Client: One aspartate in a helix of my target, a toxin from Pseudomonadota, draws hydrogen bonds from three side chains of my antibody Fv.

Target: MTGERLCILRLTSQAEADLEEIWLYGESEWSAAQADRYVDGLMAVLNLLCDMPGIARERMEFRPLVRIHPSGSHLIIYRMEEGGNLDVLRILGGCQNWRRLLEVLE

Starting Fv: VH: EVKLVESGGGLVKPGGSLKLSCAASGFTDSYNMDSWVRQTPEKRLEWVVSIGQSGNTYYLDSVKGRFTVSRDNARNILYLQMTSLRSEDTAMYFCARFIYSDYGDDPWTWVWGAGTSVTVSS VL: DVLMTQTPLSLPVSLGDQASISCRSSQTLGGDPDNTLLDWFLQKPGQSPKLLIYKVSNRASGVPDRFSGSGSGTDFTLKISRVEAEDLGVYYCFQLTVYPFTFGGGTKLEIK

Structure prediction before any mutation:
Amino acid sequence: MTGERLCILRLTSQAEADLEEIWLYGESEWSAAQADRYVDGLMAVLNLLCDMPGIARERMEFRPLVRIHPSGSHLIIYRMEEGGNLDVLRILGGCQNWRRLLEVLE
Amino acid sequence: EVKLVESGGGLVKPGGSLKLSCAASGFTDSYNMDSWVRQTPEKRLEWVVSIGQSGNTYYLDSVKGRFTVSRDNARNILYLQMTSLRSEDTAMYFCARFIYSDYGDDPWTWVWGAGTSVTVSS
Amino acid sequence: DVLMTQTPLSLPVSLGDQASISCRSSQTLGGDPDNTLLDWFLQKPGQSPKLLIYKVSNRASGVPDRFSGSGSGTDFTLKISRVEAEDLGVYYCFQLTVYPFTFGGGTKLEIK
């Protein structure tokens, strides 16, 4: 086997706030247990993206260049840094005006 | 030529254990994820477990706590340790390797072995 | 978990017929076709599965152009424009977009 590639998952402050908002909404609408399960699912997908970094194409229409991958009812907005680290920029609802929100990241 | 060869299948009683092996050869490129996929007697395919290039593991809920995926990078062998086997675990177990390549002719590749048979019966 | 429902379960054909196989997911696999990880496999008798189509509509290397895939969201289709003998077997859709990964129940393409 070739060796393992190291991938460190990094969330921006805004992505951390997005996760907290998602958890609080889920807890409010359903339960703490359901919110925990949903966020655990998001984290599993983030780890999967570390293992398969190229499964989403780079979106040339945005600056910085980002990749977008769905998880549940949300979109994970991320990029791969040199060195193999995964930067999660945002985790946005699929019904939000996420294109608009991504334009302000530039 | 790339190849995956499974072994270790057999007949076992409920509650028993088996350890499956998948020997990889001929691979020169990095890979992204190795998986065990099983095919039931009814010919349904089920993804069972995966281990990613970074060492993260992923399990089907019904096998979590009973099955453990691991690999020996020095020997190029993927393992599946199965315990507390049930009749519904009866299947042909395939080893499958997923490779995403930014370079080359095939950017999206699944390589499968021929499978090893597991029968859980009294 | 995402349930993948294939129809029909059995599809008897004559050689040269057009065949169409449906795969429906219980949740959307996304609206972006470049990021919808839905693959199609063919398993011929006595063989392991082999990749035919990846990411909805991309043919794997060596797959003839009589095979085409399409769809988005929850509805996906594999079409074979003119069935040949080497196309017989069981077709599976598989999604890698949403964890845990799941296969459809399979569609057996067989001679009538």
């Amino acid at each position: 086997m070739t060796g393992e590639r190291l991938c460190i998952l990094r969330l921006t402050s805004q992505a951390e706030a997005d996760l907290e908002e998602i958890w609080l909404y889920g807890e409010s609408e359903w339960s703490a247990a359901q919110a925990d399960r949903y966020v655990d699912g998001l984290m599993a997908v983030l780890n999967l993206l570390c293992d398969m970094p190229g499964i989403a194409r780079e979106r040339m229409e945005f600056r910085p260049l980002v990749r977008i991958h769905p998880s549940g009812s949300h979109l994970i907005i991320y990029r791969m840094e040199e060195g193999g680290n995964l930067d999660v920029l945002r985790i946005l609802g699929g019904c939000q005006n996420w294109r608009r929100l991504l334009e302000v990241l530039e | 030529e790339v190849k995956l060869v499974e072994s270790g299948g057999g007949l076992v009683k409920p509650g028993g254990s088996l350890k499956l092996s998948c020997a990889a050869s001929g691979f020169t490129d990095s890979y992204n994820m190795d998986s065990w996929v099983r095919q039931t007697p009814e010919k349904r395919l089920e993804w069972v477990v995966s281990i990613g290039q970074s060492g993260n593991t992923y399990y089907l809920d019904s096998v979590k706590g009973r099955f453990t995926v691991s690999r020996d990078n020095a020997r190029n062998i993927l393992y599946l340790q199965m315990t507390s086997l049930r009749s519904e675990d009866t299947a042909m177990y395939f080893c499958a390797r997923f490779i995403y390549s930014d370079y080359g002719d095939d950017p999206w590749t699944w390589v499968w072995g021929a499978g090893t048979s597991v029968t859980v019966s009294s | 978990d995402v349930l993948m429902t294939q129809t029909p379960l059995s599809l008897p054909v004559s050689l040269g017929d057009q065949a169409s196989i449906s795969c429906r997911s219980s949740q959307t696999l996304g609206g972006d076709p470049d990021n919808t990880l839905l693959d199609w496999f063919l398993q011929k008798p006595g063989q392991s599965p082999k990749l035919l189509i990846y990411k909805v509509s991309n043919r794997a290397s060596g797959v003839p152009d009589r095979f085409s895939g399409s769809g988005s969201g929850t509805d996906f289709t594999l079409k074979i424009s003119r069935v040949e003998a080497e196309d017989l077997g069981v077709y599976y859709c598989f999604q890698l977009t949403v964890y845990p990964f799941t296969f459809g129940g399979g569609t057996k393409l067989e001679i009538k």

Consultant: That is the target's Asp51, held by VH Ser54, Asn56 and Tyr58, numbering sequentially along each chain. All structures and binding outcomes here are computed, not measured.

Client: VH Met33 rests against target Met52; VH Tyr103 has no lasting contact. With Met33Leu and Tyr103Asn, would binding suffer?

Consultant: No, predicted binding improves, making this the best design so far. Leu33 sits against the target's Leu48, while Asn103 stays free. Leucine may suit that hydrophobic patch, though either edit could be responsible.

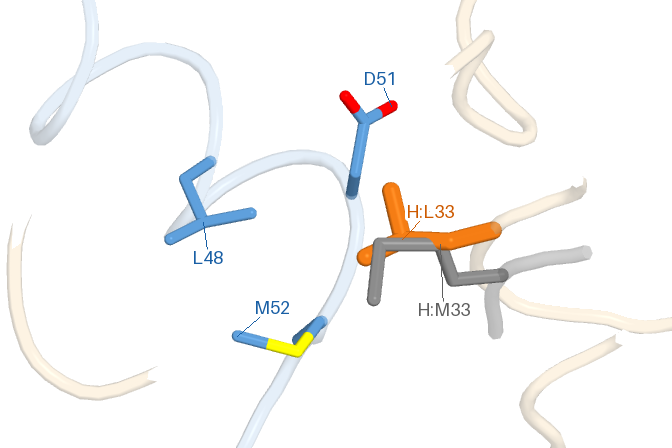
VH Met33Leu by target Leu48, Asp51 and Met52, with the old side chain gray, the new orange and the target blue. Only one of the repeated predictions is pictured each time, with dashes for its possible hydrogen bonds; the text goes by what most predictions agree on, which may be fewer bonds.

Client: VH Ser54 hydrogen-bonds to target Asp51, and VL Asn35 to the Ile68 backbone. Does binding survive Ser54Asp and Asn35Lys intact?

Consultant: No, it weakens sharply in the model, and the pose changes. Lys35 meets the target's Gly72; Asp54 pairs with Arg67 but nears Glu58. Both new charges may be misplaced.

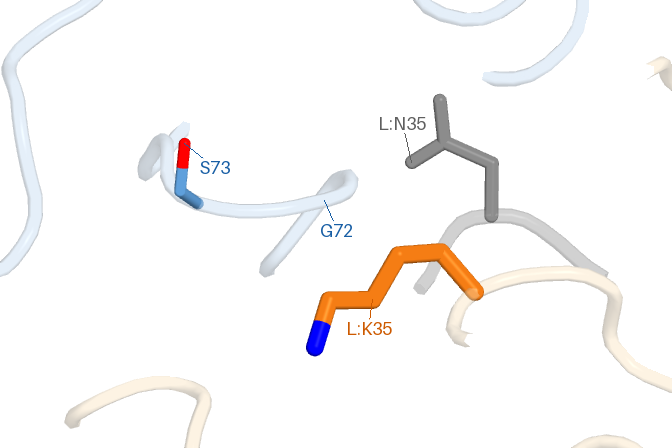
VL Asn35Lys near target Gly72 and Ser73, with the old binder laid onto the new pose.

Client: VH Tyr100 touches target Gly54 and Ile55; VL Thr97 hydrogen-bonds to His69. Is Tyr100Lys with Thr97Asp a stronger or weaker candidate?

Consultant: Weaker, by prediction. Lys100 keeps Gly54 but loses Ile55, and Asp97 only grazes Pro70. Losing the ring's packing and the His69 bond probably costs.

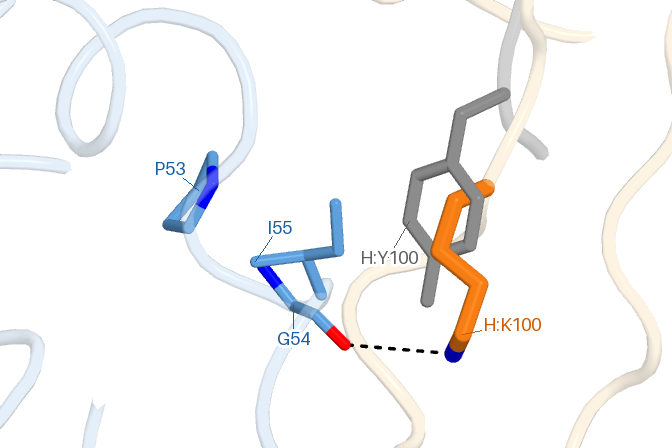
VH Tyr100Lys beside target Pro53, Gly54 and Ile55.

Client: VH Asn56 bonds to target Asp51, VL Asp32 pairs with Arg57 and Arg59, and VL Asn35 and Thr97 bond to Ile68 and His69. Would Asn56Leu, Asp32Gln, Asn35Arg and Thr97Asn hurt binding?

Consultant: Yes, predicted binding suffers badly. No reliable pose emerges, but removing an acid and adding a base near two target arginines is a plausible cause.

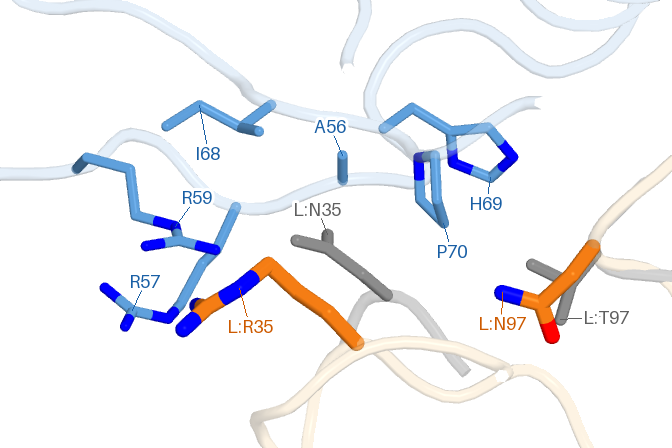
VL Asn35Arg and Thr97Asn, laid onto the earlier pose, near target Arg57, Arg59, Ile68 and His69.

Client: VH Asp29 is free, VH Asn32 bonds to target Asp51, VH Tyr58 to Asn47, Leu48 and Asp51, and VL Asn35 to Ile68. Does binding survive Asp29Tyr, Asn32Tyr, Tyr58Arg and Asn35Thr?

Consultant: No, it is predicted to weaken greatly. The model settles on no trustworthy pose, so contacts cannot identify a culprit.

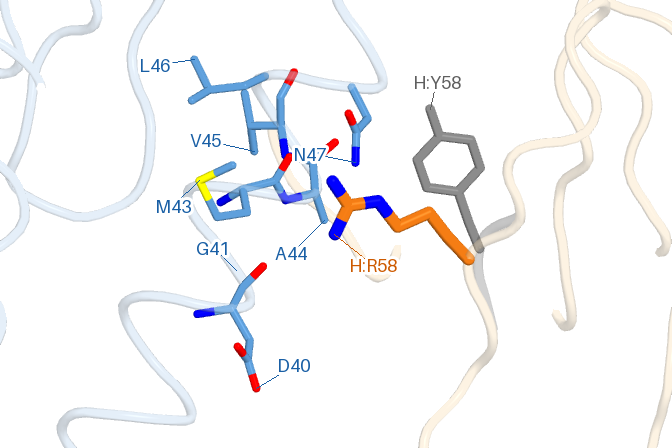
VH Tyr58Arg, laid onto the earlier pose, near target Ala44 and Asn47.

Client: VH Ser54 holds target Asp51, VH Tyr100 Gly54 and Ile55, and VL Asn35 Ile68. Is a mutant with Ser54Leu, Tyr100Arg and Asn35Arg stronger or weaker?

Consultant: Much weaker, the prediction suggests. Leu54 keeps its backbone bond and adds packing on the target's Arg5 and Cys50, but Arg100 merely brushes Pro53 and Gly54, and Arg35 finds no partner. Those losses probably dominate.

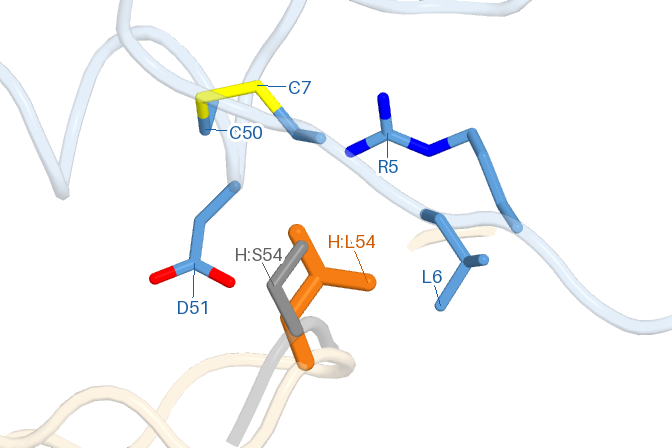
VH Ser54Leu by target Arg5, Cys50 and Asp51.

Client: VH Gly55 skims target Asp51, and VH Phe98 lies against Met52. Would Gly55Lys and Phe98Leu harm binding?

Consultant: Yes, modelled binding suffers. Lys55 forms a salt bridge with the target's Glu4 and Leu98 retains Met52, but the pose shifts. VH Asn32 and Tyr100 lose hydrogen bonds, perhaps outweighing the new bridge.

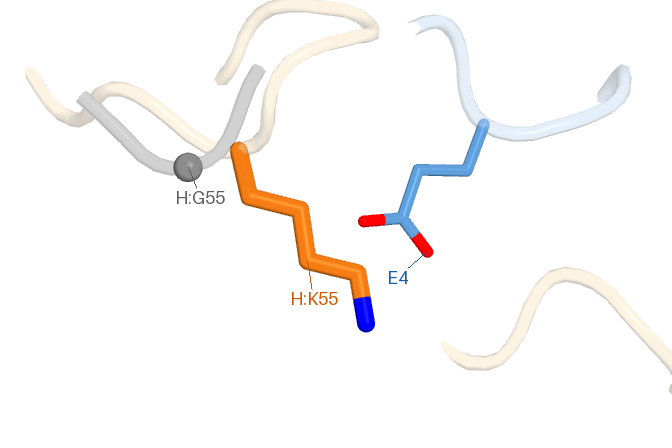
VH Gly55Lys with target Glu4.

Client: VH Leu33 touches target Leu48, VH Tyr100 Gly54 and Ile55, and VL Tyr99 Ala44. Does binding withstand Leu33Ile, Tyr100Trp and Tyr99Gln?

Consultant: No, the computed loss is large. Ile33 moves to Asp51 and Met52, and Gln99 hardly reaches Leu48. Trp100 touches only Gly54 and forms no hydrogen bond, suggesting that a ring alone cannot replace tyrosine.

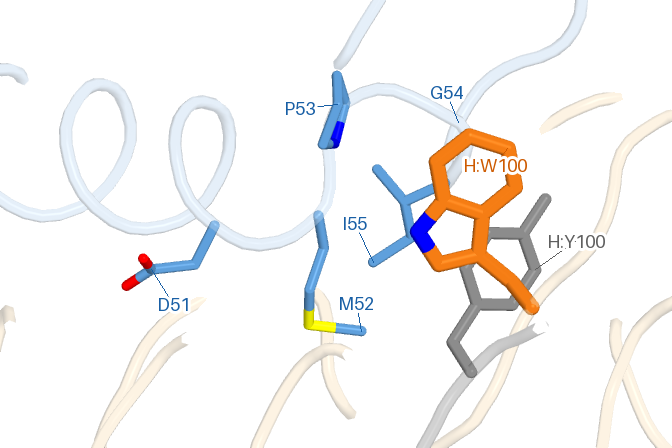
VH Tyr100Trp beside target Asp51 through Ile55.

Client: VH Tyr58 grips target Asn47, Leu48 and Asp51. VL Thr28 and Gly31 are free, and VL Asn35 bonds to Ile68. Is Tyr58His with Thr28Tyr, Gly31Leu and Asn35Asp stronger or weaker?

Consultant: Stronger, as predicted here, and it becomes the best design so far. In a shifted pose, His58 keeps only the Asp51 bond and Tyr28 stays free. Leu31 reaches the target's Leu75, while Asp35 bridges Arg57 and Arg59. Added hydrophobic contact and complementary charge probably help.

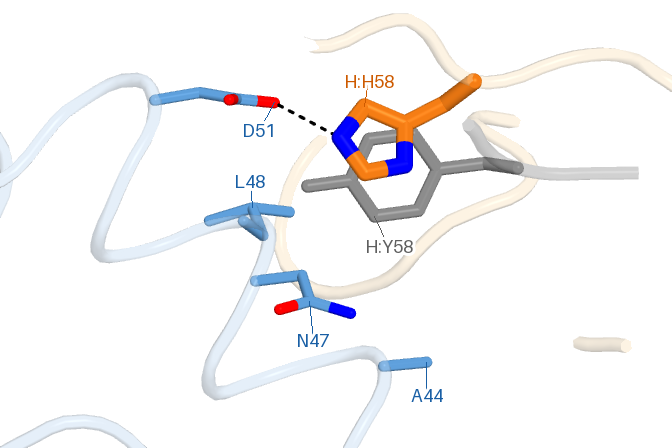
VH Tyr58His near target Asn47, Leu48 and Asp51.

Client: VH Tyr100, Asp102 and Asn103 now bond to target Asp51, Arg67 and Glu58 respectively, and VL Tyr99 to Asp51. Would binding suffer from Tyr100Asp, Asp102Leu, Asn103Gly and Tyr99Gly?

Consultant: Yes, severely in the model. Leu102 lies against Pro53 and Gly54, Asp100 scarcely meets Gly54, and neither glycine makes steady contact. All four bonds go, along with both tyrosines' packing, which likely explains it.

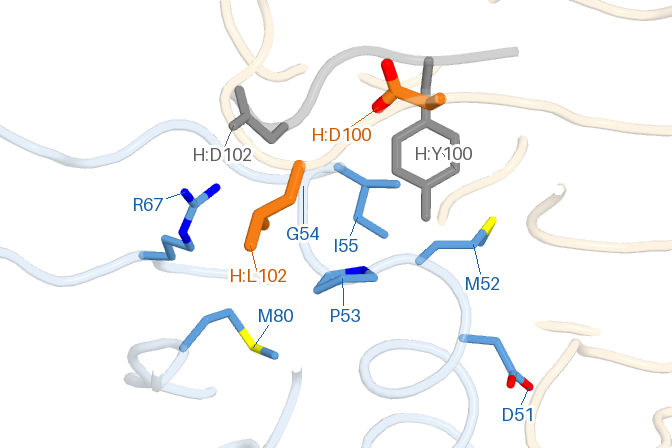
VH Tyr100Asp and Asp102Leu near target Asp51, Gly54, Arg67 and Met80.

Client: VH His58 bonds to target Asp51; VL Leu37 touches Ile55, and VL Phe101 Leu48. Does binding survive His58Arg, Leu37Thr and Phe101Leu?

Consultant: Yes, and it is predicted to improve, so this becomes the best design so far. Arg58 lies along Asn47 and forms a salt bridge with Asp51. Thr37 keeps Ile55, Leu101 only grazes Leu48, and VL Leu96 and Val98 gain packing. The bridge may help, but arginine here also appeared in a much weaker mutant, so context seems to matter.

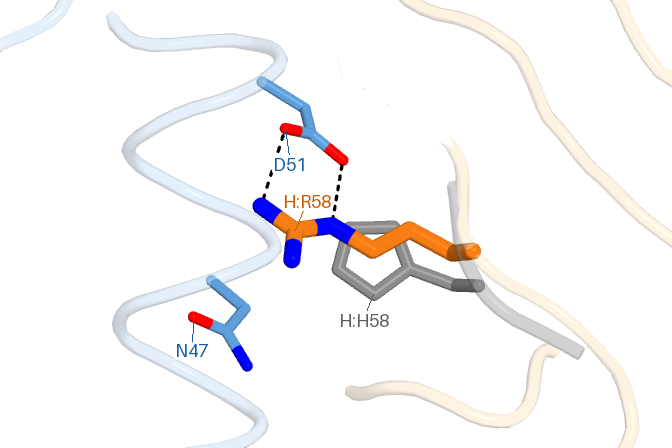
VH His58Arg with target Asn47 and Asp51.

Client: VL Leu29 brushes target Pro70, VL Thr37 touches Ile55, and VL Tyr99 covers Asn47, Leu48 and Asp51. Is Leu29Asp with Thr37Ala and Tyr99Thr stronger or weaker?

Consultant: Far weaker, by prediction. Asp29 rests on Pro70, but Ala37 and Thr99 lose contact, seemingly too short to reach. The pose shifts, and VH Arg58 loses its packing.

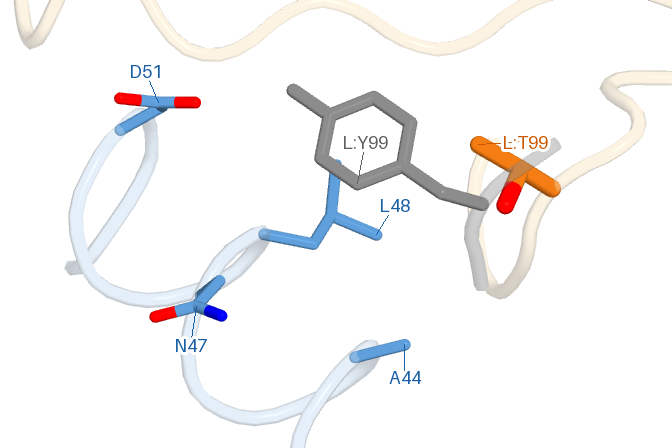
VL Tyr99Thr near target Asn47, Leu48 and Asp51.

Client: VH Thr57 is free, VH Asp102 contacts target Arg67 and Met80, and VL Leu101 skims Leu48. Would Thr57Leu, Asp102Asn and Leu101Phe hurt?

Consultant: Yes, binding is expected to suffer. Leu57 stays free and Phe101 regains Leu48. Asn102 keeps Met80 but loses the Arg67 bond, and VH Tyr100 loses its Asp51 bond, so CDR-H3 may be less well seated.

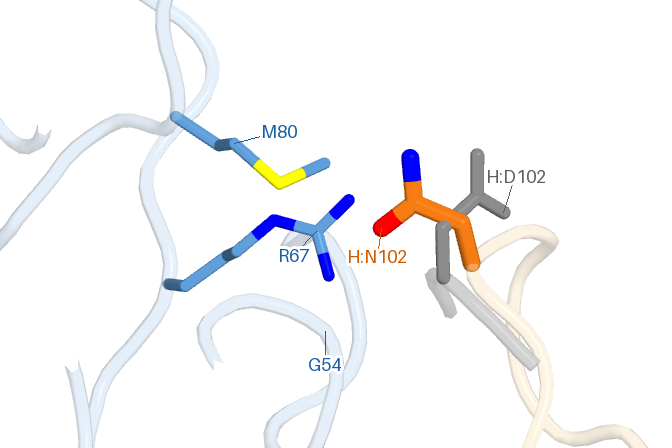
VH Asp102Asn near target Gly54, Arg67 and Met80.

Client: VH Leu33 touches target Met52, VH Arg58 bridges Asp51, VL Leu29 brushes Pro70, and VL Leu31 meets Leu75 and Trp98. Does binding survive Leu33Met, Arg58Leu, Leu29Asn and Leu31Ile?

Consultant: No, predicted binding falls steeply. Met33, Asn29 and Ile31 keep those contacts, with Ile31 adding Ile68. Leu58, however, cannot pair with Asp51, and VH Asn103 loses its hold on Gly54, Arg57 and Glu58. Those polar losses are the likely cause.

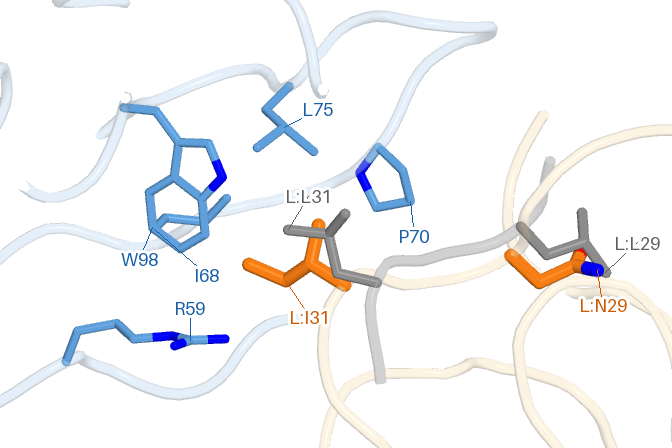
VL Leu31Ile and Leu29Asn near target Ile68, Pro70, Leu75 and Trp98.

Client: VH Phe98 touches target Met52, VH Asp102 Arg67 and Met80, and VL Tyr99 Asn47, Leu48 and Asp51. Is Phe98Ile with Asp102Thr and Tyr99Asn stronger or weaker?

Consultant: Much weaker, the model suggests. Ile98 and Thr102 keep their contacts, but Asn99 only bonds to the Ala44 backbone, and VH Asn103 again comes loose. The missing tyrosine and loosened loop may both contribute.

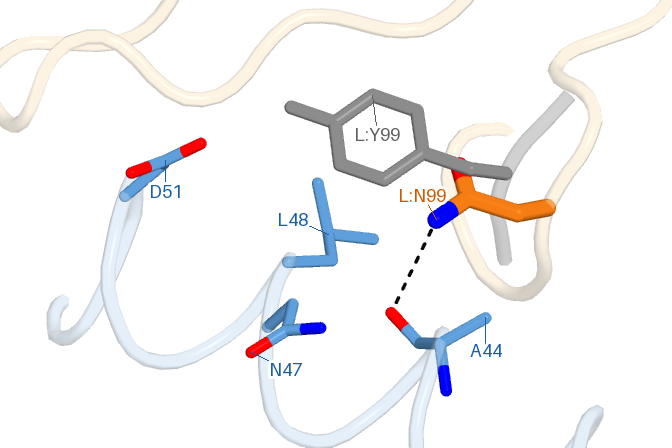
VL Tyr99Asn near target Ala44, Leu48 and Asp51.

Client: Which design comes out best overall?

Consultant: The one carrying VH Met33Leu, Tyr58Arg and Tyr103Asn with VL Thr28Tyr, Gly31Leu, Asn35Asp, Leu37Thr and Phe101Leu. Its predicted binding is far better than the start's, with a confidently modelled interface.

Final Fv: VH: EVKLVESGGGLVKPGGSLKLSCAASGFTDSYNLDSWVRQTPEKRLEWVVSIGQSGNTRYLDSVKGRFTVSRDNARNILYLQMTSLRSEDTAMYFCARFIYSDNGDDPWTWVWGAGTSVTVSS VL: DVLMTQTPLSLPVSLGDQASISCRSSQYLGLDPDDTTLDWFLQKPGQSPKLLIYKVSNRASGVPDRFSGSGSGTDFTLKISRVEAEDLGVYYCFQLTVYPLTFGGGTKLEIK

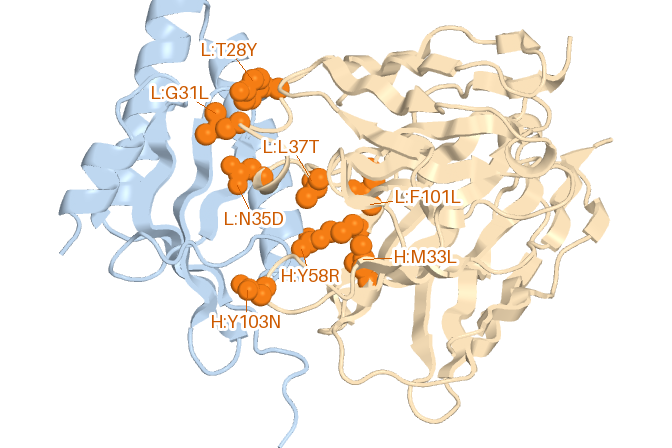
The final complex, target pale blue and binder pale orange, with changed side chains as orange spheres.

Client: What does this target want from a binder?

Consultant: The predictions favor surrounding its Asp51 with hydrogen-bond donors: arginine at VH 58 and tyrosines at VH 100 and VL 99, whose rings also pack against the target. They favor hydrophobic side chains at VH 33, VH 98 and VL 96 over Met52, and at VL 31 against Leu75 and Trp98. VL 35 does best as an acid facing Arg59, while VH Asp102 and Asn103 anchor CDR-H3 at Arg67, Gly54 and Glu58.

They disfavor a base at VL 35, a hydrophobic residue at VH 58, and replacing either tyrosine or VH Asp102. Since every mutant combines edits, each individual preference remains an inference.